How can a small helical protein cover a surface where nonpolar side chains and strand backbone lie among charged loops? That is the problem posed by this site on the UPF0301 protein Atu0781: burying hydrocarbon generally pays, but polar groups stripped of water need new partners. The structures and outcomes here all come from computation, and none has been measured.

Target sequence: MSFSTLMDKRERGSFDSQFLIAMPGLDDGNFARSVIYICAHSDAGAMGFIINRPQQITFTDILLHLKLVDSNDAIMLPNRTREFPIQCGGPVESGRGFVLHSDDYLSESSIPVSDDISLTATLDIVRAISNGRGPQKATMMLGYAGWGPGQLENEIANNGWLNCPAAEELIFDRGLDNKYERALALMGVDARMLSTDAGHA

Starting binder, 84 residues: MRRITKEEFKELYDLLMEIVKEAKELGFSNDEIKEILAPNALEYFKENGLPDDDFHIVLLIITNDFGLLTDETFEKYWKILSGE

The predicted pose of the binder on its target:
Amino acid sequence: MSFSTLMDKRERGSFDSQFLIAMPGLDDGNFARSVIYICAHSDAGAMGFIINRPQQITFTDILLHLKLVDSNDAIMLPNRTREFPIQCGGPVESGRGFVLHSDDYLSESSIPVSDDISLTATLDIVRAISNGRGPQKATMMLGYAGWGPGQLENEIANNGWLNCPAAEELIFDRGLDNKYERALALMGVDARMLSTDAGHA
Amino acid sequence: MRRITKEEFKELYDLLMEIVKEAKELGFSNDEIKEILAPNALEYFKENGLPDDDFHIVLLIITNDFGLLTDETFEKYWKILSGE
């Protein structure tokens, strides 16, 4: 892309720091009733995390797998550490952990994704959380969602997604139940009013 | 499985740093600069047969933290990209 092309394009919008809310007509069943937090968007593609999909893998399982604790130490973990939330973030790199967190924790490997939220995908934050020195608000996503060039824009134009500004409290709420309905409520929408075929998600 | 190498990422990184320098001299905003960086990074990936998975992490880096694309931050972003 040349600088002259940039001059022609510089008034384009972005979906960074938005929620995407899956419409009932969305063709991809992997994302049915999903709420996605978009962390990156451009003409060349997009990246985000599902925030309302549970994961059976526990934080203790992750610590054991990474050899940060052994079986004896795992028994001694505080309940707060055992209950640290692990979610399915999406199908891409589903074995890799990405921690969305408050900016009271920052390491050299943290990437700010909004004014108050950072992303860290390195071992340091896992250690910090296990030792009780992690961020005040955090959730770990296993994997992420990715879009190719123009793909997200096309899906929105075809009514696959609603979009709205992200809300921090919804990202970090450990109650995954009804996140879909709560995201729609940010837009003043009742889920029963969705109308591609029957208005149900 | 094909992954971007550290040498390939350094080459891309140097290209992106030069684009940032030139765009800032022309008075572009950070949002405008990311619109240049992302297609150039995608073109590099396509020309070198690199996988979409690595590109999405690069996209995350350049759209959120590209103002820190310096020699000092290269190892940070390589660590994030490689998962090391």

Each variant carries one binder mutation and is compared with the parent sequence, the best design up to that point.

Problem: What does Phe55Arg, in helix 3, do to the design?

Solution: It is expected to reduce affinity sharply. Phe55 rests against target Ala44, whereas the arginine variant cannot be placed reliably on the target. A charged side chain is probably a poor partner for alanine's methyl group. Phe55 stays.

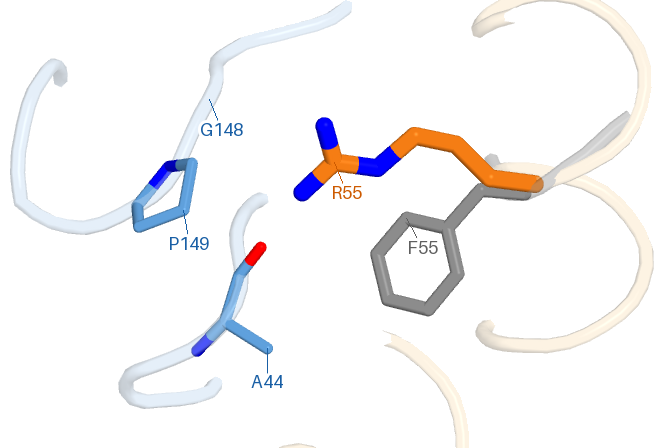
Phe55Arg, with the old side chain gray, the new one orange, and target Ala44, Gly148 and Pro149 blue. These views use one predicted model apiece and draw its polar contacts as dashes; a bond that most other predictions lack is treated as absent in the text.

Problem: Glu22Asp shortens an acidic side chain in helix 1. How does it rank?

Solution: About level with the parent sequence, which is kept. Glu22 lies against target Phe3, while Asp22 meets target His65 with the binder in a different orientation. Neither arrangement is clearly preferred.

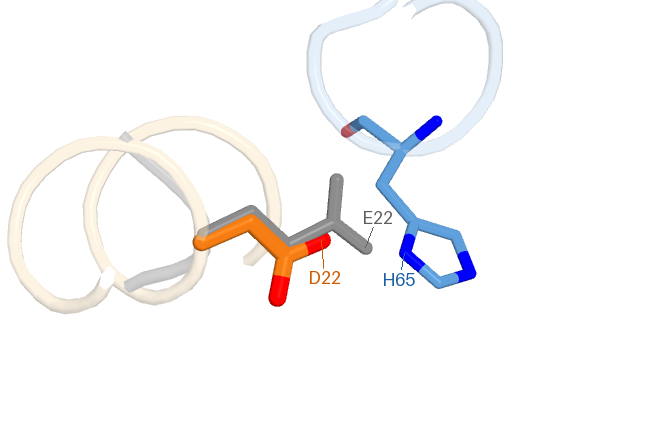
Glu22Asp, shown with target His65.

Problem: How does helix 2 respond to Asn40Pro?

Solution: The mutation is computed to be neutral and is not adopted. Asn40 only grazes target Met1, and proline makes no lasting contact. Binder Glu22 also loses target Phe3, which suggests that neither contact contributes much.

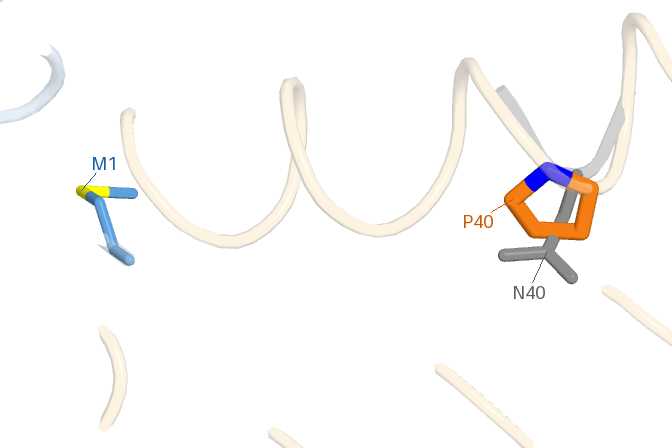
Asn40Pro, shown with target Met1.

Problem: Glu32Tyr trades an acid for an aromatic ring in helix 2. What follows?

Solution: The modelled interface deteriorates badly, so Glu32 remains. The glutamate lies against target Leu6 and Arg10 and forms a salt bridge with the latter; with tyrosine, no convincing complex emerges. Loss of the charge pair, added bulk or both may be responsible.

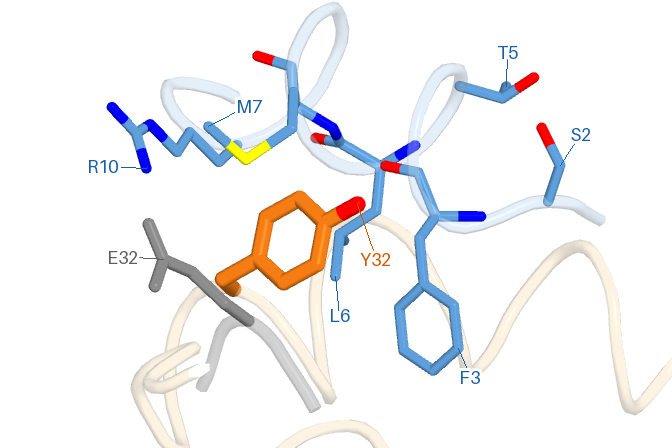
Glu32Tyr, with target Phe3, Leu6, Met7 and Arg10.

Problem: What is the effect of Ile57Tyr in helix 3?

Solution: This variant is predicted to bind more tightly and becomes the parent sequence. Isoleucine touches target Phe98 and Tyr144. Tyrosine keeps Phe98 and reaches target Glu93 and Arg96, packing against and hydrogen bonding to both. A ring tipped with a hydroxyl appears to suit this border between aromatic and charged residues. Elsewhere, binder His56 gains a hydrogen bond to target Tyr144, binder Asp54 is no longer near the like charge of Glu93, and binder Ala23 loses target Phe3.

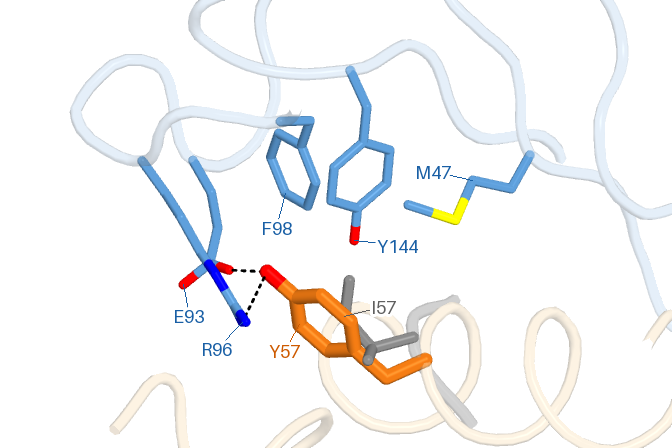
Ile57Tyr, with target Met47, Glu93, Arg96, Phe98 and Tyr144.

Problem: How does Tyr57Glu fare at the same position?

Solution: It ranks far worse, and tyrosine is retained. The hydrogen bonds and packing of Tyr57 give way to an uncertain placement of the whole binder. Glutamate could in principle pair with target Arg96, but it probably repels target Glu93 and covers Phe98 less well than either isoleucine or tyrosine.

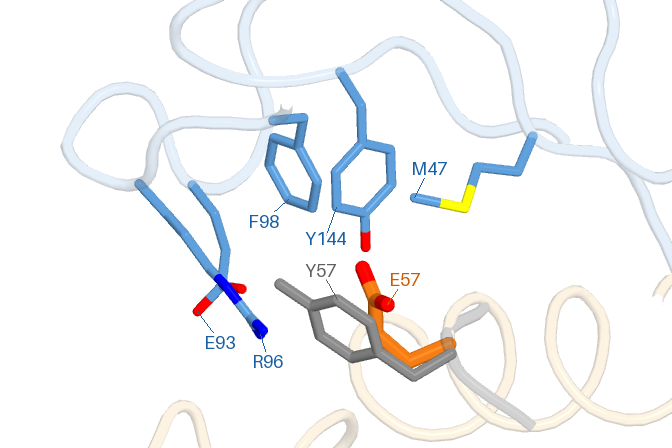
Tyr57Glu, with target Met47, Glu93, Arg96, Phe98 and Tyr144.

Problem: Lys34Arg exchanges one base for another in helix 2. What is predicted?

Solution: Much weaker binding is predicted, and Lys34 stays. Lysine forms a salt bridge with target Asp16, but the arginine variant has no dependable binding mode. Since the charge is preserved, that contact alone does not explain the result.

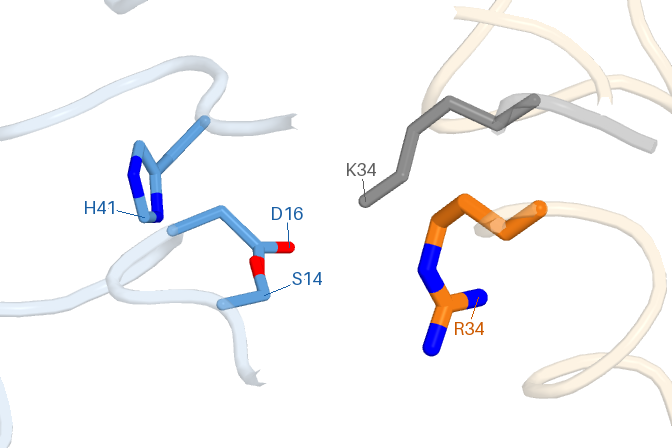
Lys34Arg, with target Ser14, Asp16 and His41.

Problem: What happens when Leu59Phe enlarges a nonpolar side chain in helix 3?

Solution: The change is computed to be strongly unfavorable and is dropped. Leucine sits on target Gly45 and Ala46, while phenylalanine leaves the binder's position in doubt. Against such small residues, the side chain likely lies close to the strand backbone, with little room for a rigid ring.

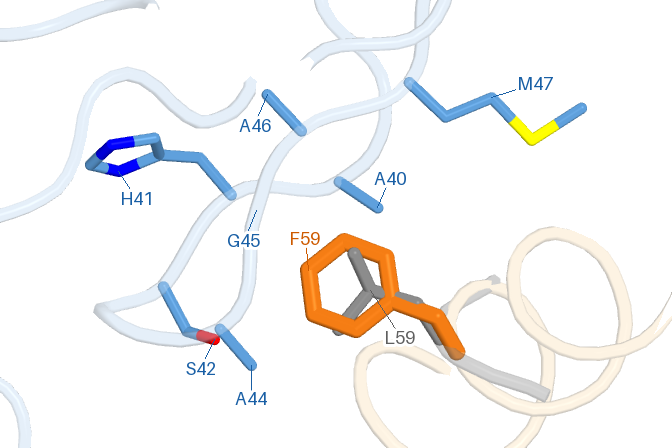
Leu59Phe, with target Ala40, His41, Ser42, Gly45 and Ala46.

Problem: Lys34Ile places a branched hydrocarbon in helix 2. How does it compare?

Solution: A large loss of affinity is expected, so lysine is kept. Isoleucine cannot form the salt bridge to target Asp16, and no well-defined complex results. As arginine also fares poorly, both the charge and the shape of lysine may matter.

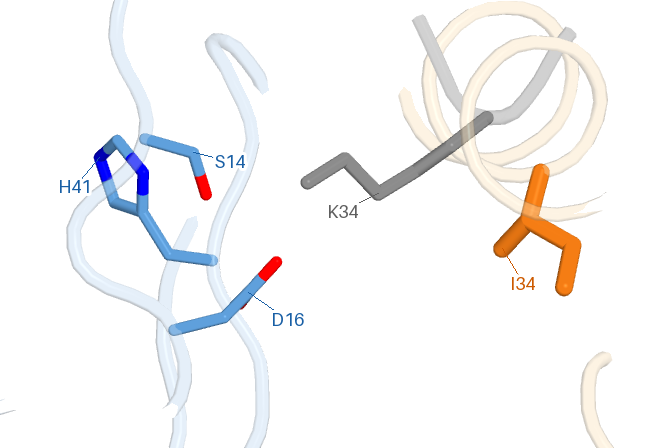
Lys34Ile, with target Ser14, Asp16 and His41.

Problem: Does Ala23Val, in helix 1, alter the ranking?

Solution: Yes, it ranks worse and is set aside. Neither residue holds a contact with the target here, although binder Ile80 loses target Ser109. The cause is unclear; valine's lower helix propensity is one possibility.

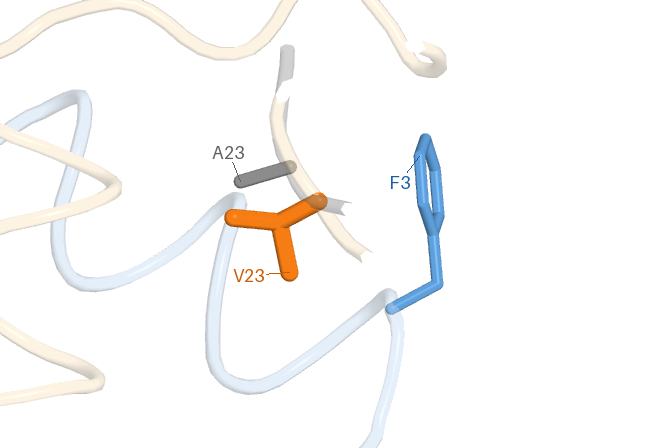
Ala23Val, shown with target Phe3.

Problem: What does Lys76Tyr do in helix 4?

Solution: The modelled interface deteriorates, and Lys76 remains. Lysine lies along target Glu108 and Ser109 and hydrogen bonds to the backbone of Ser110. Tyrosine keeps only Glu108, perhaps because a stiff ring follows this loop less easily. Binder Phe28 and Ile36 also lose target Phe3 and Leu6, respectively.

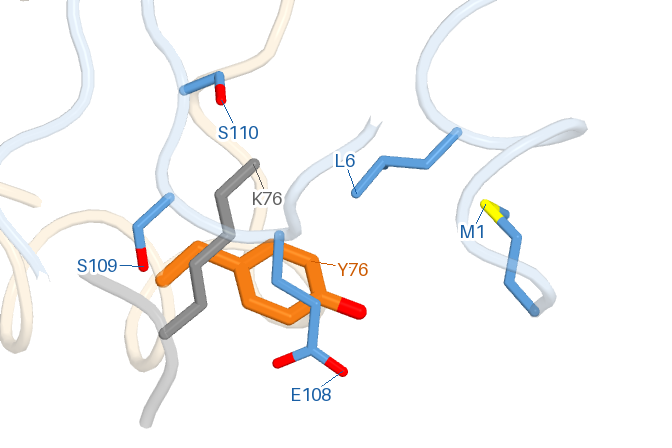
Lys76Tyr, with target Glu108, Ser109 and Ser110.

Problem: Leu59Glu introduces an acid into helix 3. What is the outcome?

Solution: The variant is predicted to bind far more weakly and is discarded. Leucine covers target Gly45 and Ala46, whereas glutamate yields no trustworthy arrangement. Burying a charge there is presumably costly. Together with the phenylalanine result, this points to a need for a medium-sized nonpolar side chain.

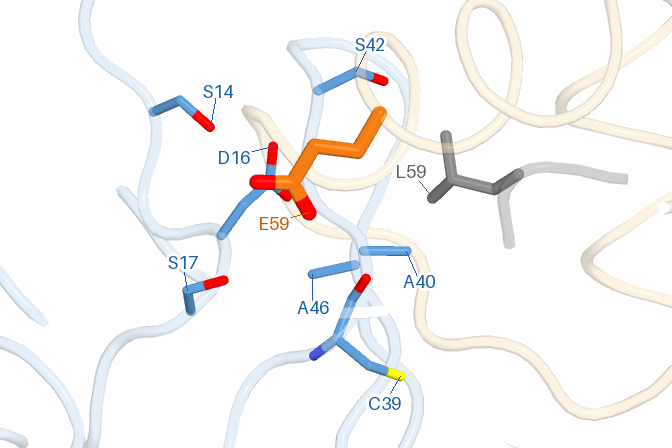
Leu59Glu, with target Asp16, Cys39, Ala40, Ser42 and Ala46.

Problem: How does the design respond to Pro39Gln in helix 2?

Solution: The mutation is expected to enhance affinity and joins the parent sequence. Proline rests on target Met1, while glutamine merely brushes target Asp43 and Ala44. The gains lie elsewhere: binder Arg3 forms a salt bridge with target Glu93, and binder Glu35 and His56 pack against target Asp43 and Met47, respectively. Binder Lys76, however, loses its hydrogen bond to target Ser110. Replacing proline restores a backbone NH, which may let the helix settle more favorably.

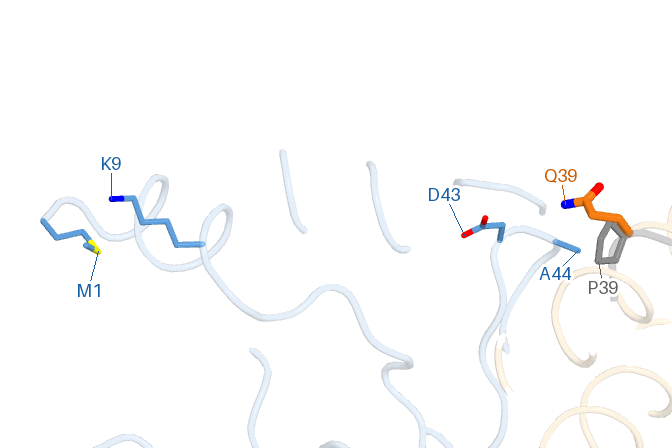
Pro39Gln, with target Met1, Lys9, Asp43 and Ala44.

Problem: Leu81Val trims a side chain in helix 4. Where does it rank?

Solution: It ranks better and is carried forward. The backbone of Leu81 hydrogen bonds to target Arg96, which valine hardly reaches. Binder Lys76 regains its bond to the backbone of target Ser110, while binder Arg3 loses its salt bridge and binder Lys79 leaves target Thr122. These mixed changes do not readily account for the gain.

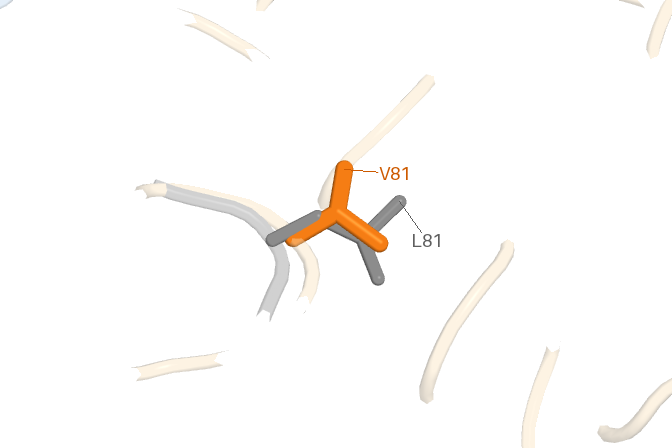
Leu81Val, with no target residue near enough to be drawn.

Problem: With Gln39 and Val81 now in the binder, what does Leu59Phe do?

Solution: It is again computed to be highly unfavorable, and leucine stays. This time the ring finds a place, adding target Ala40, His41 and Ser42 to leucine's partners, Gly45 and Ala46. Yet binder Leu42 loses target Ala44 and Pro149, and binder Asp53 loses target Val92. The larger side chain seems to gain its contacts at the expense of the surrounding fit.

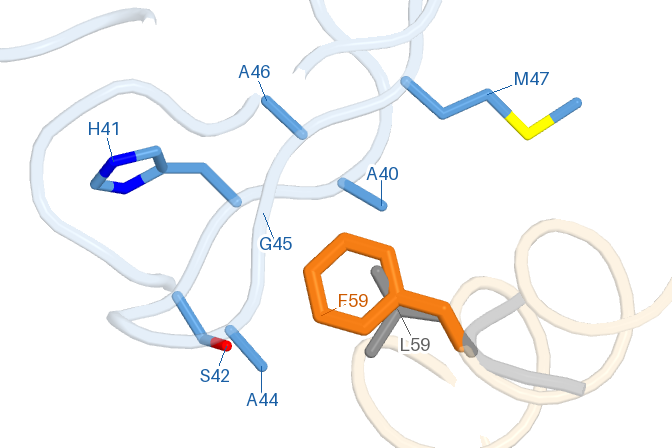
Leu59Phe, with target Ala40, His41, Ser42, Ala44, Gly45 and Ala46.

Problem: What comes of Ile80Val in helix 4?

Solution: Predicted affinity is essentially unchanged, and the parent sequence stands. Both residues touch target Ile111 and hydrogen bond through their backbone to target Arg96. Binder Tyr77 also gains contact with Ile111, possibly making up for the missing carbon.

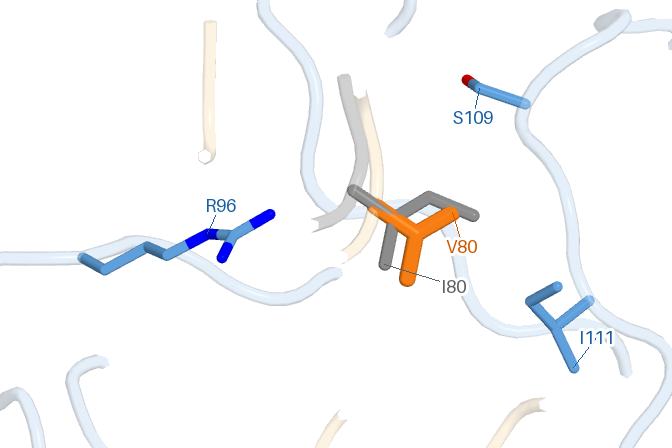
Ile80Val, with target Arg96, Ser109 and Ile111.

The best design combines Pro39Gln, Ile57Tyr and Leu81Val. It ranks far better than the start, and its interface is predicted with confidence.

Final binder: MRRITKEEFKELYDLLMEIVKEAKELGFSNDEIKEILAQNALEYFKENGLPDDDFHYVLLIITNDFGLLTDETFEKYWKIVSGE

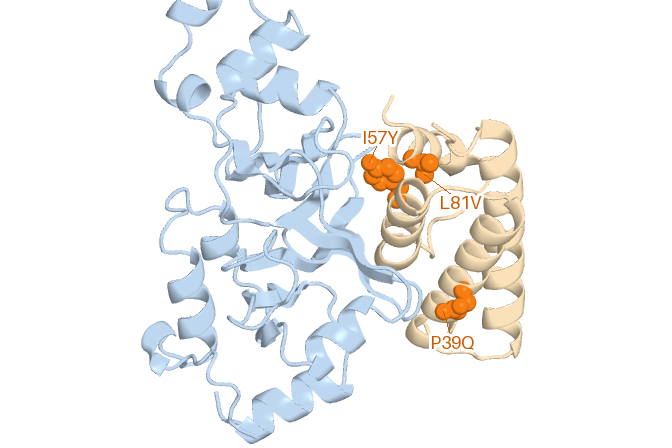
The final complex, with the target pale blue, the binder pale orange and the mutated side chains as orange spheres.

The predictions favor an interface built on binder helix 3. Its nonpolar anchors are Phe55 on target Ala44, Leu59 on target Gly45 and Ala46, and Leu60 among target Cys39, Met47, Ile111 and Leu119. Binder Tyr57 supplies a ring for target Phe98 and a hydroxyl for target Glu93 and Arg96. Binder Asp53, His56 and Asn64 add hydrogen bonds, though they, like Leu60, are untested by mutation.

Around this core, the predictions favor lysine at binder position 76, isoleucine or valine at 80, glutamine over proline at 39, and valine over leucine at 81. They also favor keeping binder Ala23, Glu32 and Lys34, although these are not among the final contacts. They argue against charge at 55, acids at 57 or 59, and aromatic rings at 32, 59 or 76.